Mutating a nanobody against a nuclear transport factor 2 family protein

A tyrosine on one helix of the target, a nuclear transport factor 2 family protein from Phyllobacteriaceae, lay at the middle of the site, among hydrophobic and charged side chains from helices and strands. Every structure and outcome here was computed, and no affinity was measured.

Target sequence: MTDSTRTAVDNWYAAIKAGDWAALRDATTTDIVVDYPAPDGALPWSGEWKGPDRLQAFFRTIGDHLSVDRVEVTDTFETDDAFITVLKGQWTVRSNGRKVNARAVNIFRIRDGLVARYQVHNDTAAFAKALD

Starting nanobody: EVQLVESGGGTVQPGGSLRLSCEVSGTIFGIIIWGWDRQAPGKQRELVATIFLTGNTKYADSVKGRFAISRDKDKNTVYLEMNNLKPEDTAVYYCDVARLGGDPGTFENSWGQGTQVTVSS

Folding the sequences together gives this model.
């Protein structure tokens, strides 16, 4: 089970490294949920994004607004069906050049060797303020 | 930016062994995939070995059981131990890394200048 969880996460990152959206779809369940817990409208990428096409839209939406200056993976945690990364990072808002320094937590939930949920926790207030 | 310097290449007889090293420097935070590729004359570059943030390793079928990738986090160095070398392993070997990129959910790939491995028959 732990090996299946690690393999699912490895396939996800490998697909992103390759820039291969078809491979990324193949690494996820057809009912994948991408979730950025925040009130609707708080950020362009807030809320739940359902399905593999919406996964791509989620990443595209963030990339349209932010660039990553640096990110450090400070911790990783693993359960039988989850992989968790704790990040420390700096992002720049593309439209105005403002910078956000924040800690983030990304949670992968695995089902049947595939990513079924990708949950992103970051500093919504800081990003909302920087985007304003 | 990330800089990678490969070393440890050379000429060996079939059945011999080599250990490649790759020293990684610069903006090394955020690297989540470390690997080795190779390119033989007249052929396309191919993935040889990968080590992931999870600690898992992955190998091309042609090198499984003969090659081993590892990292030394304290030295920021990636190794490729190559055993039972064959003439078809002759290639320039490149160290590569992927780190979280400027766009969220994308990677920035970097690789070095390569080190020559020659297995003479």
């Amino acid at each position: 089970m732990t090996d299946s969880t690690r393999t699912a996460v490895d396939n996800w990152y490998a697909a992103i490294k390759a820039g291969d959206w078809a491979a990324l779809r193949d690494a996820t369940t057809t009912d994948i949920v991408v979730d950025y817990p925040a009130p609707d409208g708080a950020l362009p990428w807030s809320g739940e994004w359902k399905g593999p096409d919406r996964l791509q839209a989620f990443f595209r939406t963030i990339g349209d607004h932010l660039s990553v200056d640096r990110v450090e993976v400070t911790d990783t945690f693993e359960t039988d069906d989850a992989f968790i990364t704790v990040l420390k990072g700096q992002w720049t808002v593309r439209s105005n050049g403002r910078k956000v320094n924040a800690r983030a937590v990304n949670i992968f939930r695995i089902r049947d060797g595939l990513v079924a949920r990708y949950q992103v926790h970051n500093d919504t207030a800081a990003f909302a303020k920087a985007l304003d | 930016e990330v800089q990678l310097v490969e070393s440890g290449g050379g000429t060996v007889q079939p059945g011999g062994s080599l250990r490649l090293s790759c020293e990684v420097s610069g903006t090394i935070f955020g690297i989540i995939i470390w690997g080795w590729d190779r390119q033989a004359p007249g052929k396309q570059r191919e993935l040889v070995a990968t080590i992931f943030l999870t600690g898992n390793t992955k190998y091309a079928d042609s090198v499984k059981g003969r090659f081993a990738i590892s990292r030394d986090k304290d030295k920021n160095t990636v190794y490729l131990e190559m055993n039972n070398l064959k003439p078809e392993d002759t290639a320039v070997y490149y160290c590569d890394v992927a780190r979280l990129g400027g766009d969220p959910g994308t990677f920035e790939n970097s690789w070095g200048q390569g080190t020559q491995v020659t297995v003479s028959s």

Numbering is sequential along each chain, with no antibody scheme. Each step mutated the nanobody and compared the result with the parent, the best design up to that point.

The first step put tryptophan in place of Ile33 in CDR1 and asparagine in place of Phe52 in CDR2. Ile33 had rested against the target's Tyr13 and Lys17, and Phe52 against its Asp10. The calculation disfavored the pair, and the variant could not be placed reliably. Crowding at 33 or the loss of a ring at 52 could have been responsible.

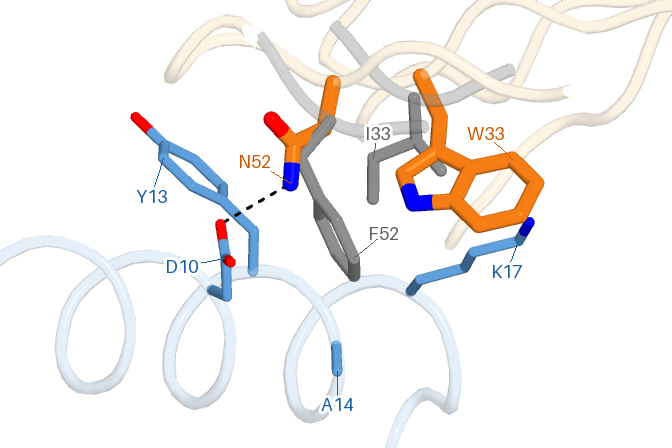
Tryptophan for Ile33 and asparagine for Phe52 near target Asp10, Tyr13 and Lys17, with old side chains gray, new ones orange and target residues blue. Here and below, any dashes link polar atoms that lie close in one sampled model; the text follows the consensus of the predictions, so the two can differ.

Proline was tried in place of Thr54, which touched the target's Arg6, Val9 and Phe83 and hydrogen-bonded to its Asp10. This was disfavored, and the binding geometry became uncertain. Proline has no hydroxyl and restricts the backbone, either of which might matter here.

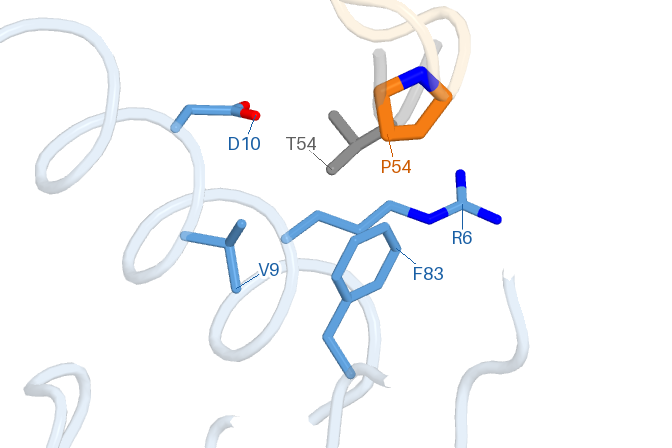
Proline for Thr54, laid onto the parent's pose, with target Arg6, Val9, Asp10 and Phe83.

Tyrosine in place of the same Thr54 left the prediction about level, so threonine stayed. The nanobody shifted, and the tyrosine kept the target's Arg6, Val9 and Phe83 while reaching its Met1 and Glu78. A hydrogen bond to Glu78 perhaps compensated for the one lost to Asp10.

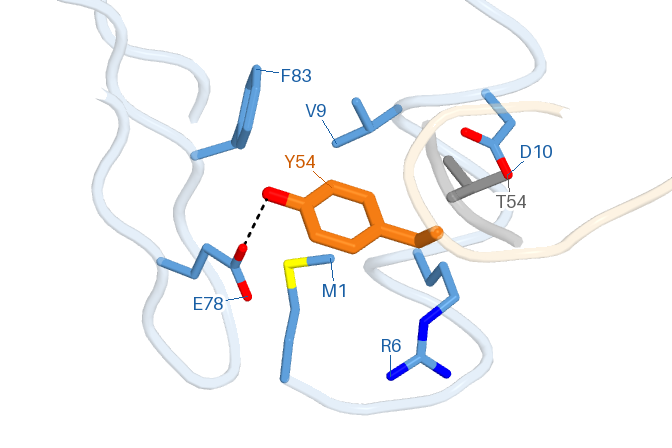
Tyrosine for Thr54, with the parent laid onto the new pose, near target Arg6, Asp10, Glu78 and Phe83.

Next came glutamine in place of Asn56 and leucine in place of Pro104 in CDR3. Asn56 had touched the target's Arg6 and hydrogen-bonded to its Asp10, while Pro104 lay against its Ile62, Gly63 and Val68. The combination was disfavored and gave no dependable model of the complex. A longer amide may have overshot its partner, or CDR3 may have missed proline's rigidity.

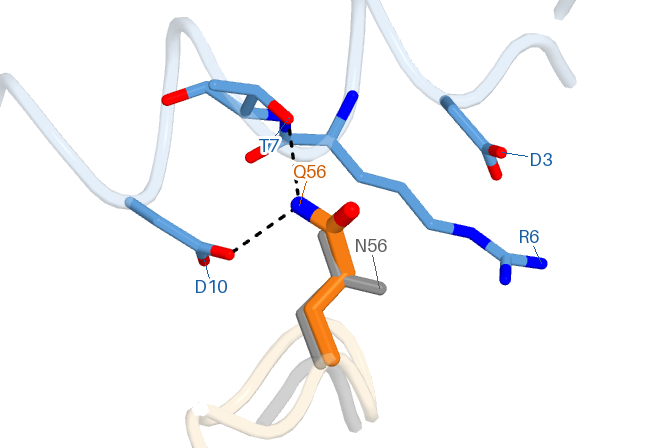
Glutamine for Asn56, with target Asp3, Arg6, Thr7 and Asp10.

Glutamine went in place of Gly105, which only grazed the target's Ile16 and Phe59. The calculation was indifferent, and the parent stood. Glutamine met the target's Trp21 and Phe59 and hydrogen-bonded to the Phe59 backbone. However, the nanobody's Asp103 lost its salt bridge to target Arg94 and its Pro104 left target Ile62, so gains and losses may have cancelled.

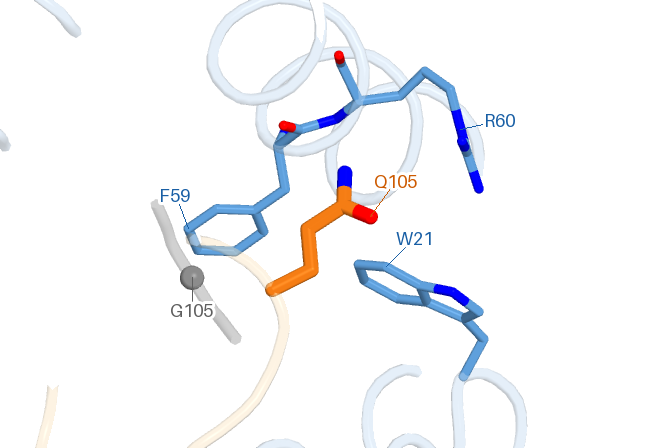
Glutamine for Gly105, with target Trp21, Phe59 and Arg60.

Another step put phenylalanine in place of Leu53, a CDR2 residue lying against the target's Val73 and Thr76. The calculation strongly favored it, and it became the parent. The ring contacted the target's Tyr13, Thr76, Phe83 and Thr85, and the neighboring Phe52 picked up target Ala14. The larger, flat side chain probably filled a hollow between helix and strands that leucine had left partly empty.

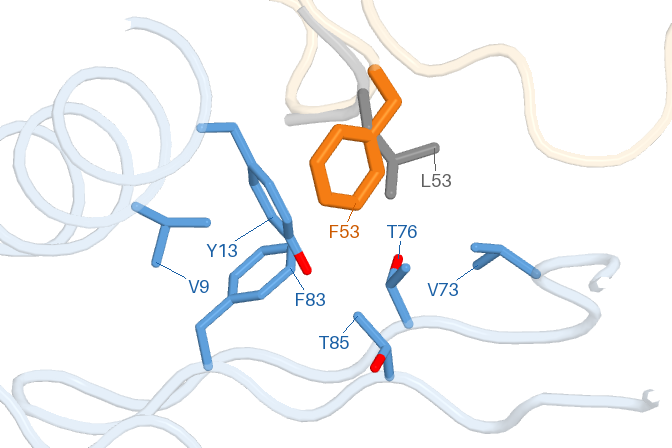
Phenylalanine for Leu53, with target Val9, Tyr13, Val73, Thr76, Phe83 and Thr85.

Isoleucine in place of Thr54 was then combined with tyrosine in place of Gly102. Thr54 still hydrogen-bonded to the target's Asp10, and Gly102 made a backbone hydrogen bond with its Val68. This variant was strongly disfavored, with no trustworthy pose. Isoleucine, like proline, lacks the hydroxyl shared by threonine and tyrosine, but bulk at the closely approaching Gly102 could equally explain the result.

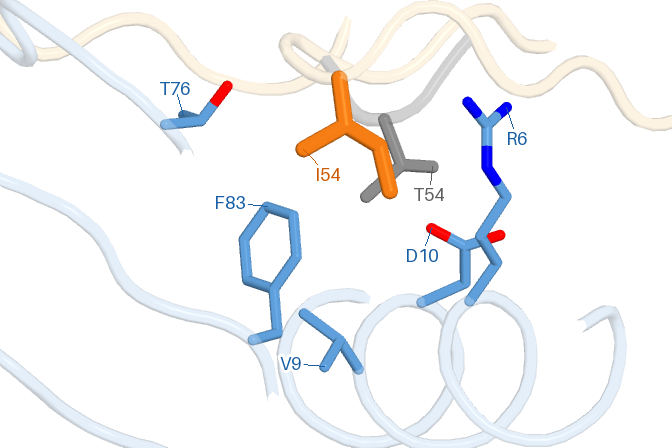
Isoleucine for Thr54, with target Arg6, Val9, Asp10 and Phe83.

In CDR1, leucine was tried in place of Phe29, which leaned on the target's Arg70 and Glu72. The prediction hardly moved, and the mutation was dropped. Leucine kept only the Glu72 contact, suggesting that a ring added little beside these charged residues.

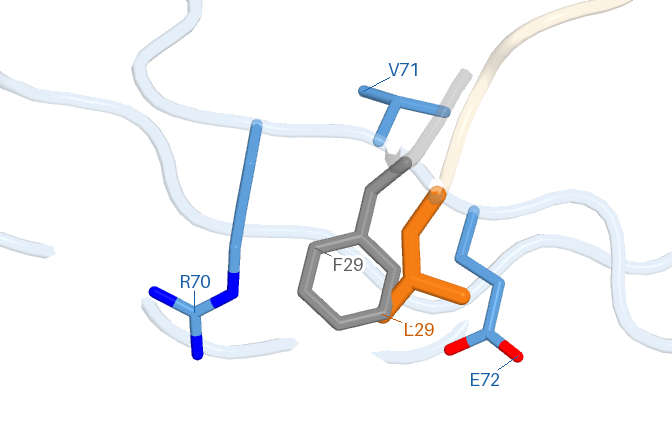
Leucine for Phe29, with target Arg70, Val71 and Glu72.

Phenylalanine in place of Leu100 altered a CDR3 residue that touched the target's Val71. This mutation was strongly favored and joined Phe53 in the parent. The ring kept Val71 and reached the target's Tyr13. Fuller burial of that hydrophobic surface apparently outweighed the loss of a backbone hydrogen bond between the nanobody's Gly30 and Val71.

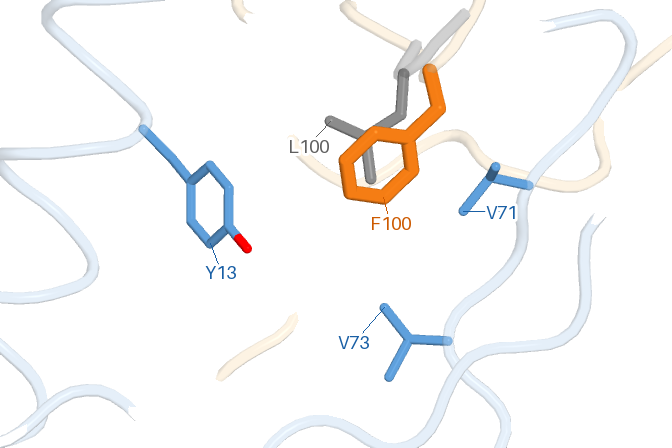
Phenylalanine for Leu100, with target Tyr13, Val71 and Val73.

The following step paired phenylalanine in place of Gly105, still only brushing the target's Ile16 and Phe59, with glycine in place of Asn109, which hydrogen-bonded to the backbone of target Lys17. The calculation strongly disfavored them. Phe105 reached the target's Trp21, Leu24 and Phe59, and the nanobody's Gly30 regained its hydrogen bond, but Gly109 made no lasting contact and Pro104 left target Val68. The ring may have displaced the loop, or glycine may have loosened it.

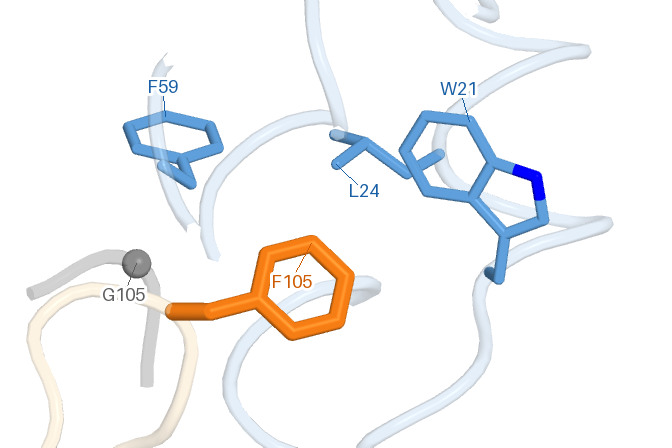
Phenylalanine for Gly105, with target Trp21, Leu24 and Phe59.

Serine in place of Asp103 came together with leucine in place of Phe107. Asp103 had formed a salt bridge with the target's Arg94, and Phe107 had touched its Tyr13, Ile16 and Lys17. The pair was favored, and both were carried forward. Serine hydrogen-bonded to Arg94, and leucine kept Ile16 and Lys17. The nanobody's Pro104 traded target Gly63 for Leu66, and its Phe53 gained target Val9. Smaller side chains may have let the loops settle, though neither mutation can be credited alone.

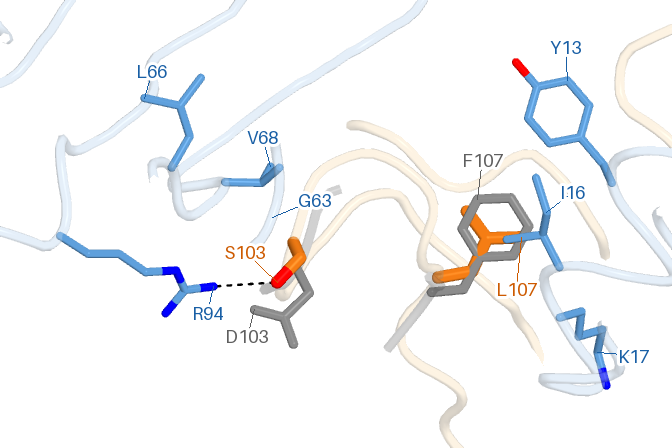
Leucine for Phe107 and serine for Asp103, with target Tyr13, Ile16, Lys17 and Arg94.

Leucine was then put in place of Phe52, which covered the target's Asp10 and Ala14. It was strongly disfavored by the calculation. Leucine touched only Asp10, while the nanobody's Phe53 lost target Val9 and its Thr54 lost target Arg6. The ring at 52 may brace CDR2 against the helix.

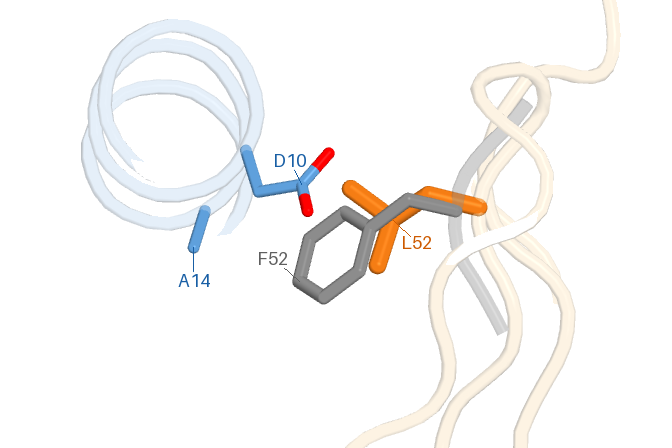
Leucine for Phe52, with target Asp10 and Ala14.

Isoleucine in place of Gly105, with its faint contact to the target's Ile16 and Phe59, was tested alongside tryptophan in place of Leu107, which rested on target Ile16 and Lys17. The calculation strongly disfavored this variant and found no reliable placement for it. The added bulk may have crowded CDR3, though the fault cannot be assigned to either position.

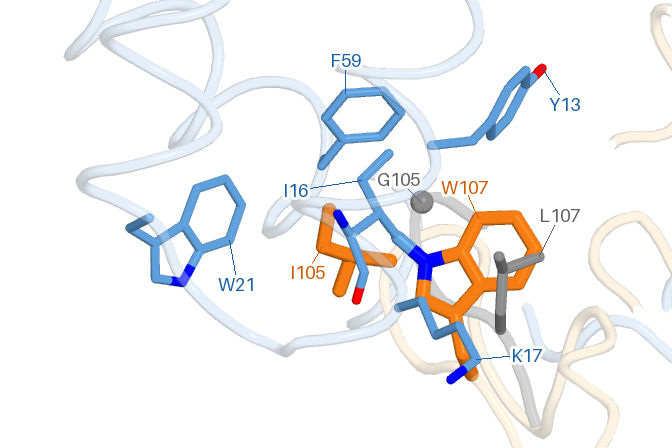
Tryptophan for Leu107 and isoleucine for Gly105, with target Ile16, Lys17, Trp21 and Phe59.

Arginine went in place of Asn109, the hydrogen-bond partner of the target's Lys17 backbone. The change was roughly neutral and was not kept. Arginine lay against Lys17, bringing like charges close. Since the hydrogen bond vanished without evident cost, it was probably dispensable.

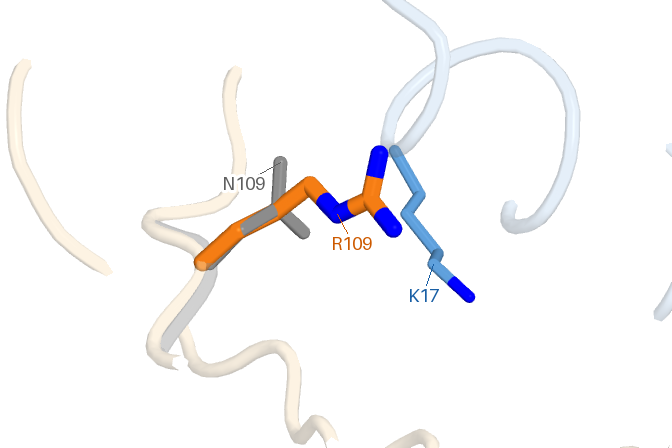
Arginine for Asn109, with target Lys17.

Serine in place of Phe29, which touched the target's Glu72, was joined by tyrosine in place of Phe52, which touched its Asp10 and Ala14. The calculation showed no real preference, so the parent remained. Serine still met Glu72, and tyrosine kept Asp10 but not Ala14. Leucine had also lost Ala14, so the aromatic ring at 52 seems to matter more than that particular contact.

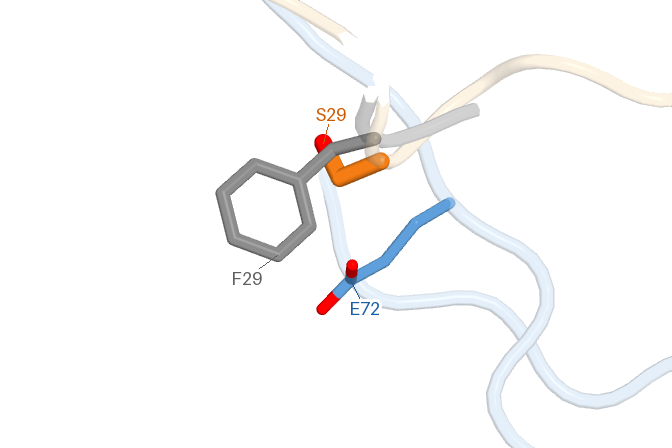
Serine for Phe29, with target Glu72.

Arginine was tried in place of Phe100, by then nestled against the target's Tyr13, Val71 and Val73. The mutation was strongly disfavored, and the pose became uncertain. A charged group probably suited this hydrophobic patch poorly, given that both leucine and phenylalanine had been accommodated.

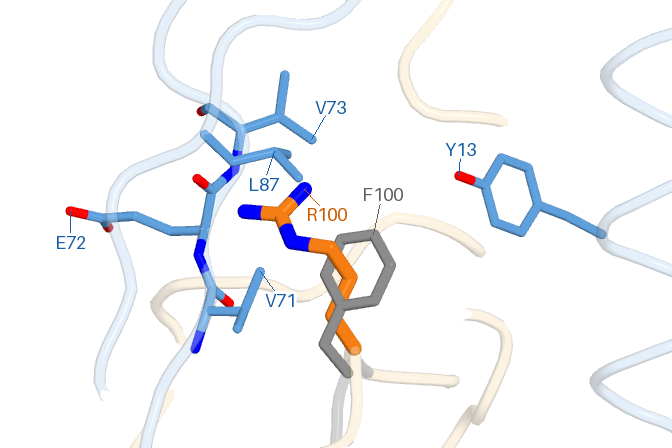
Arginine for Phe100, laid onto the parent's pose, with target Tyr13, Val71, Val73 and Leu87.

Phenylalanine in place of Asp96 changed the CDR3 residue that formed a salt bridge with the target's Lys17. The predicted outcome was about the same, and aspartate stayed. The ring lay against Lys17, as did the nanobody's Asn109, so contact with the lysine's hydrocarbon stem may have substituted for the charge pair.

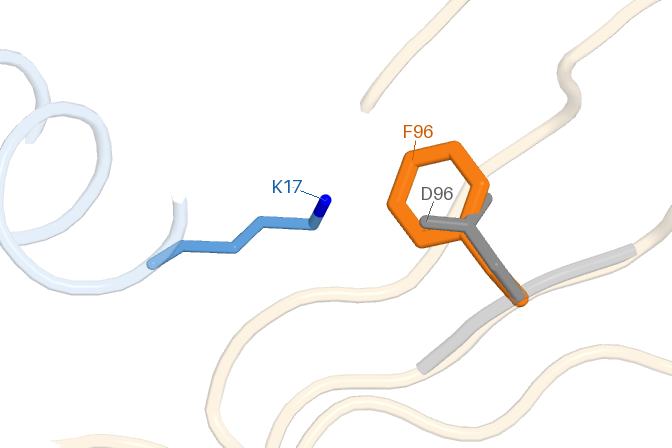
Phenylalanine for Asp96, with target Lys17.

The best design overall carried Phe53, Ser103, Phe100 and Leu107. The calculation strongly favored it over the starting nanobody and modelled its interface with confidence.

Final nanobody: EVQLVESGGGTVQPGGSLRLSCEVSGTIFGIIIWGWDRQAPGKQRELVATIFFTGNTKYADSVKGRFAISRDKDKNTVYLEMNNLKPEDTAVYYCDVARFGGSPGTLENSWGQGTQVTVSS

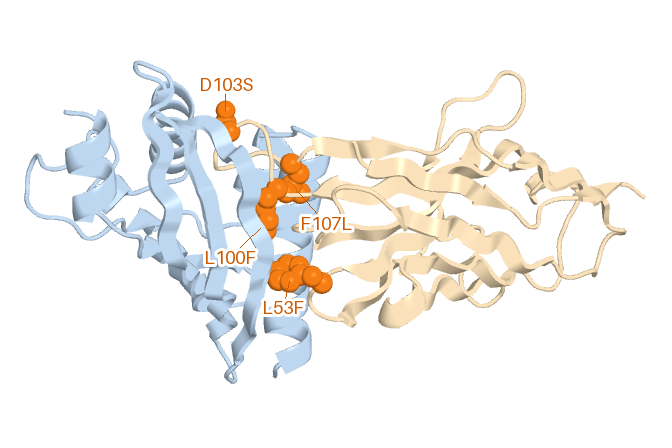
The final complex, with the target pale blue, the nanobody pale orange and the side chains that differ from the start as orange spheres.

Against this target, the predictions favor aromatic rings around its Tyr13. Phenylalanine at nanobody position 53 spans the surface from Tyr13 to Thr76, Phe83 and Thr85, and phenylalanine at 100 covers Tyr13, Val71 and Val73. They also favor an aromatic residue at 52 and, more tentatively, a hydroxyl at 54, beside the Asn56 that shares its hydrogen bonding to target Asp10. In CDR3, serine at 103 and leucine at 107 are favored as a pair.

Nanobody positions 29, 96 and 109 tolerated substitutions without predicted gain, and neither salt bridge appeared essential. The predictions argue against leucine at 52, proline at 54 and arginine at 100. Bulky hydrophobic replacements at 33, 102, 104, 105 and 107 also call for caution, although each was disfavored only in combination with another mutation.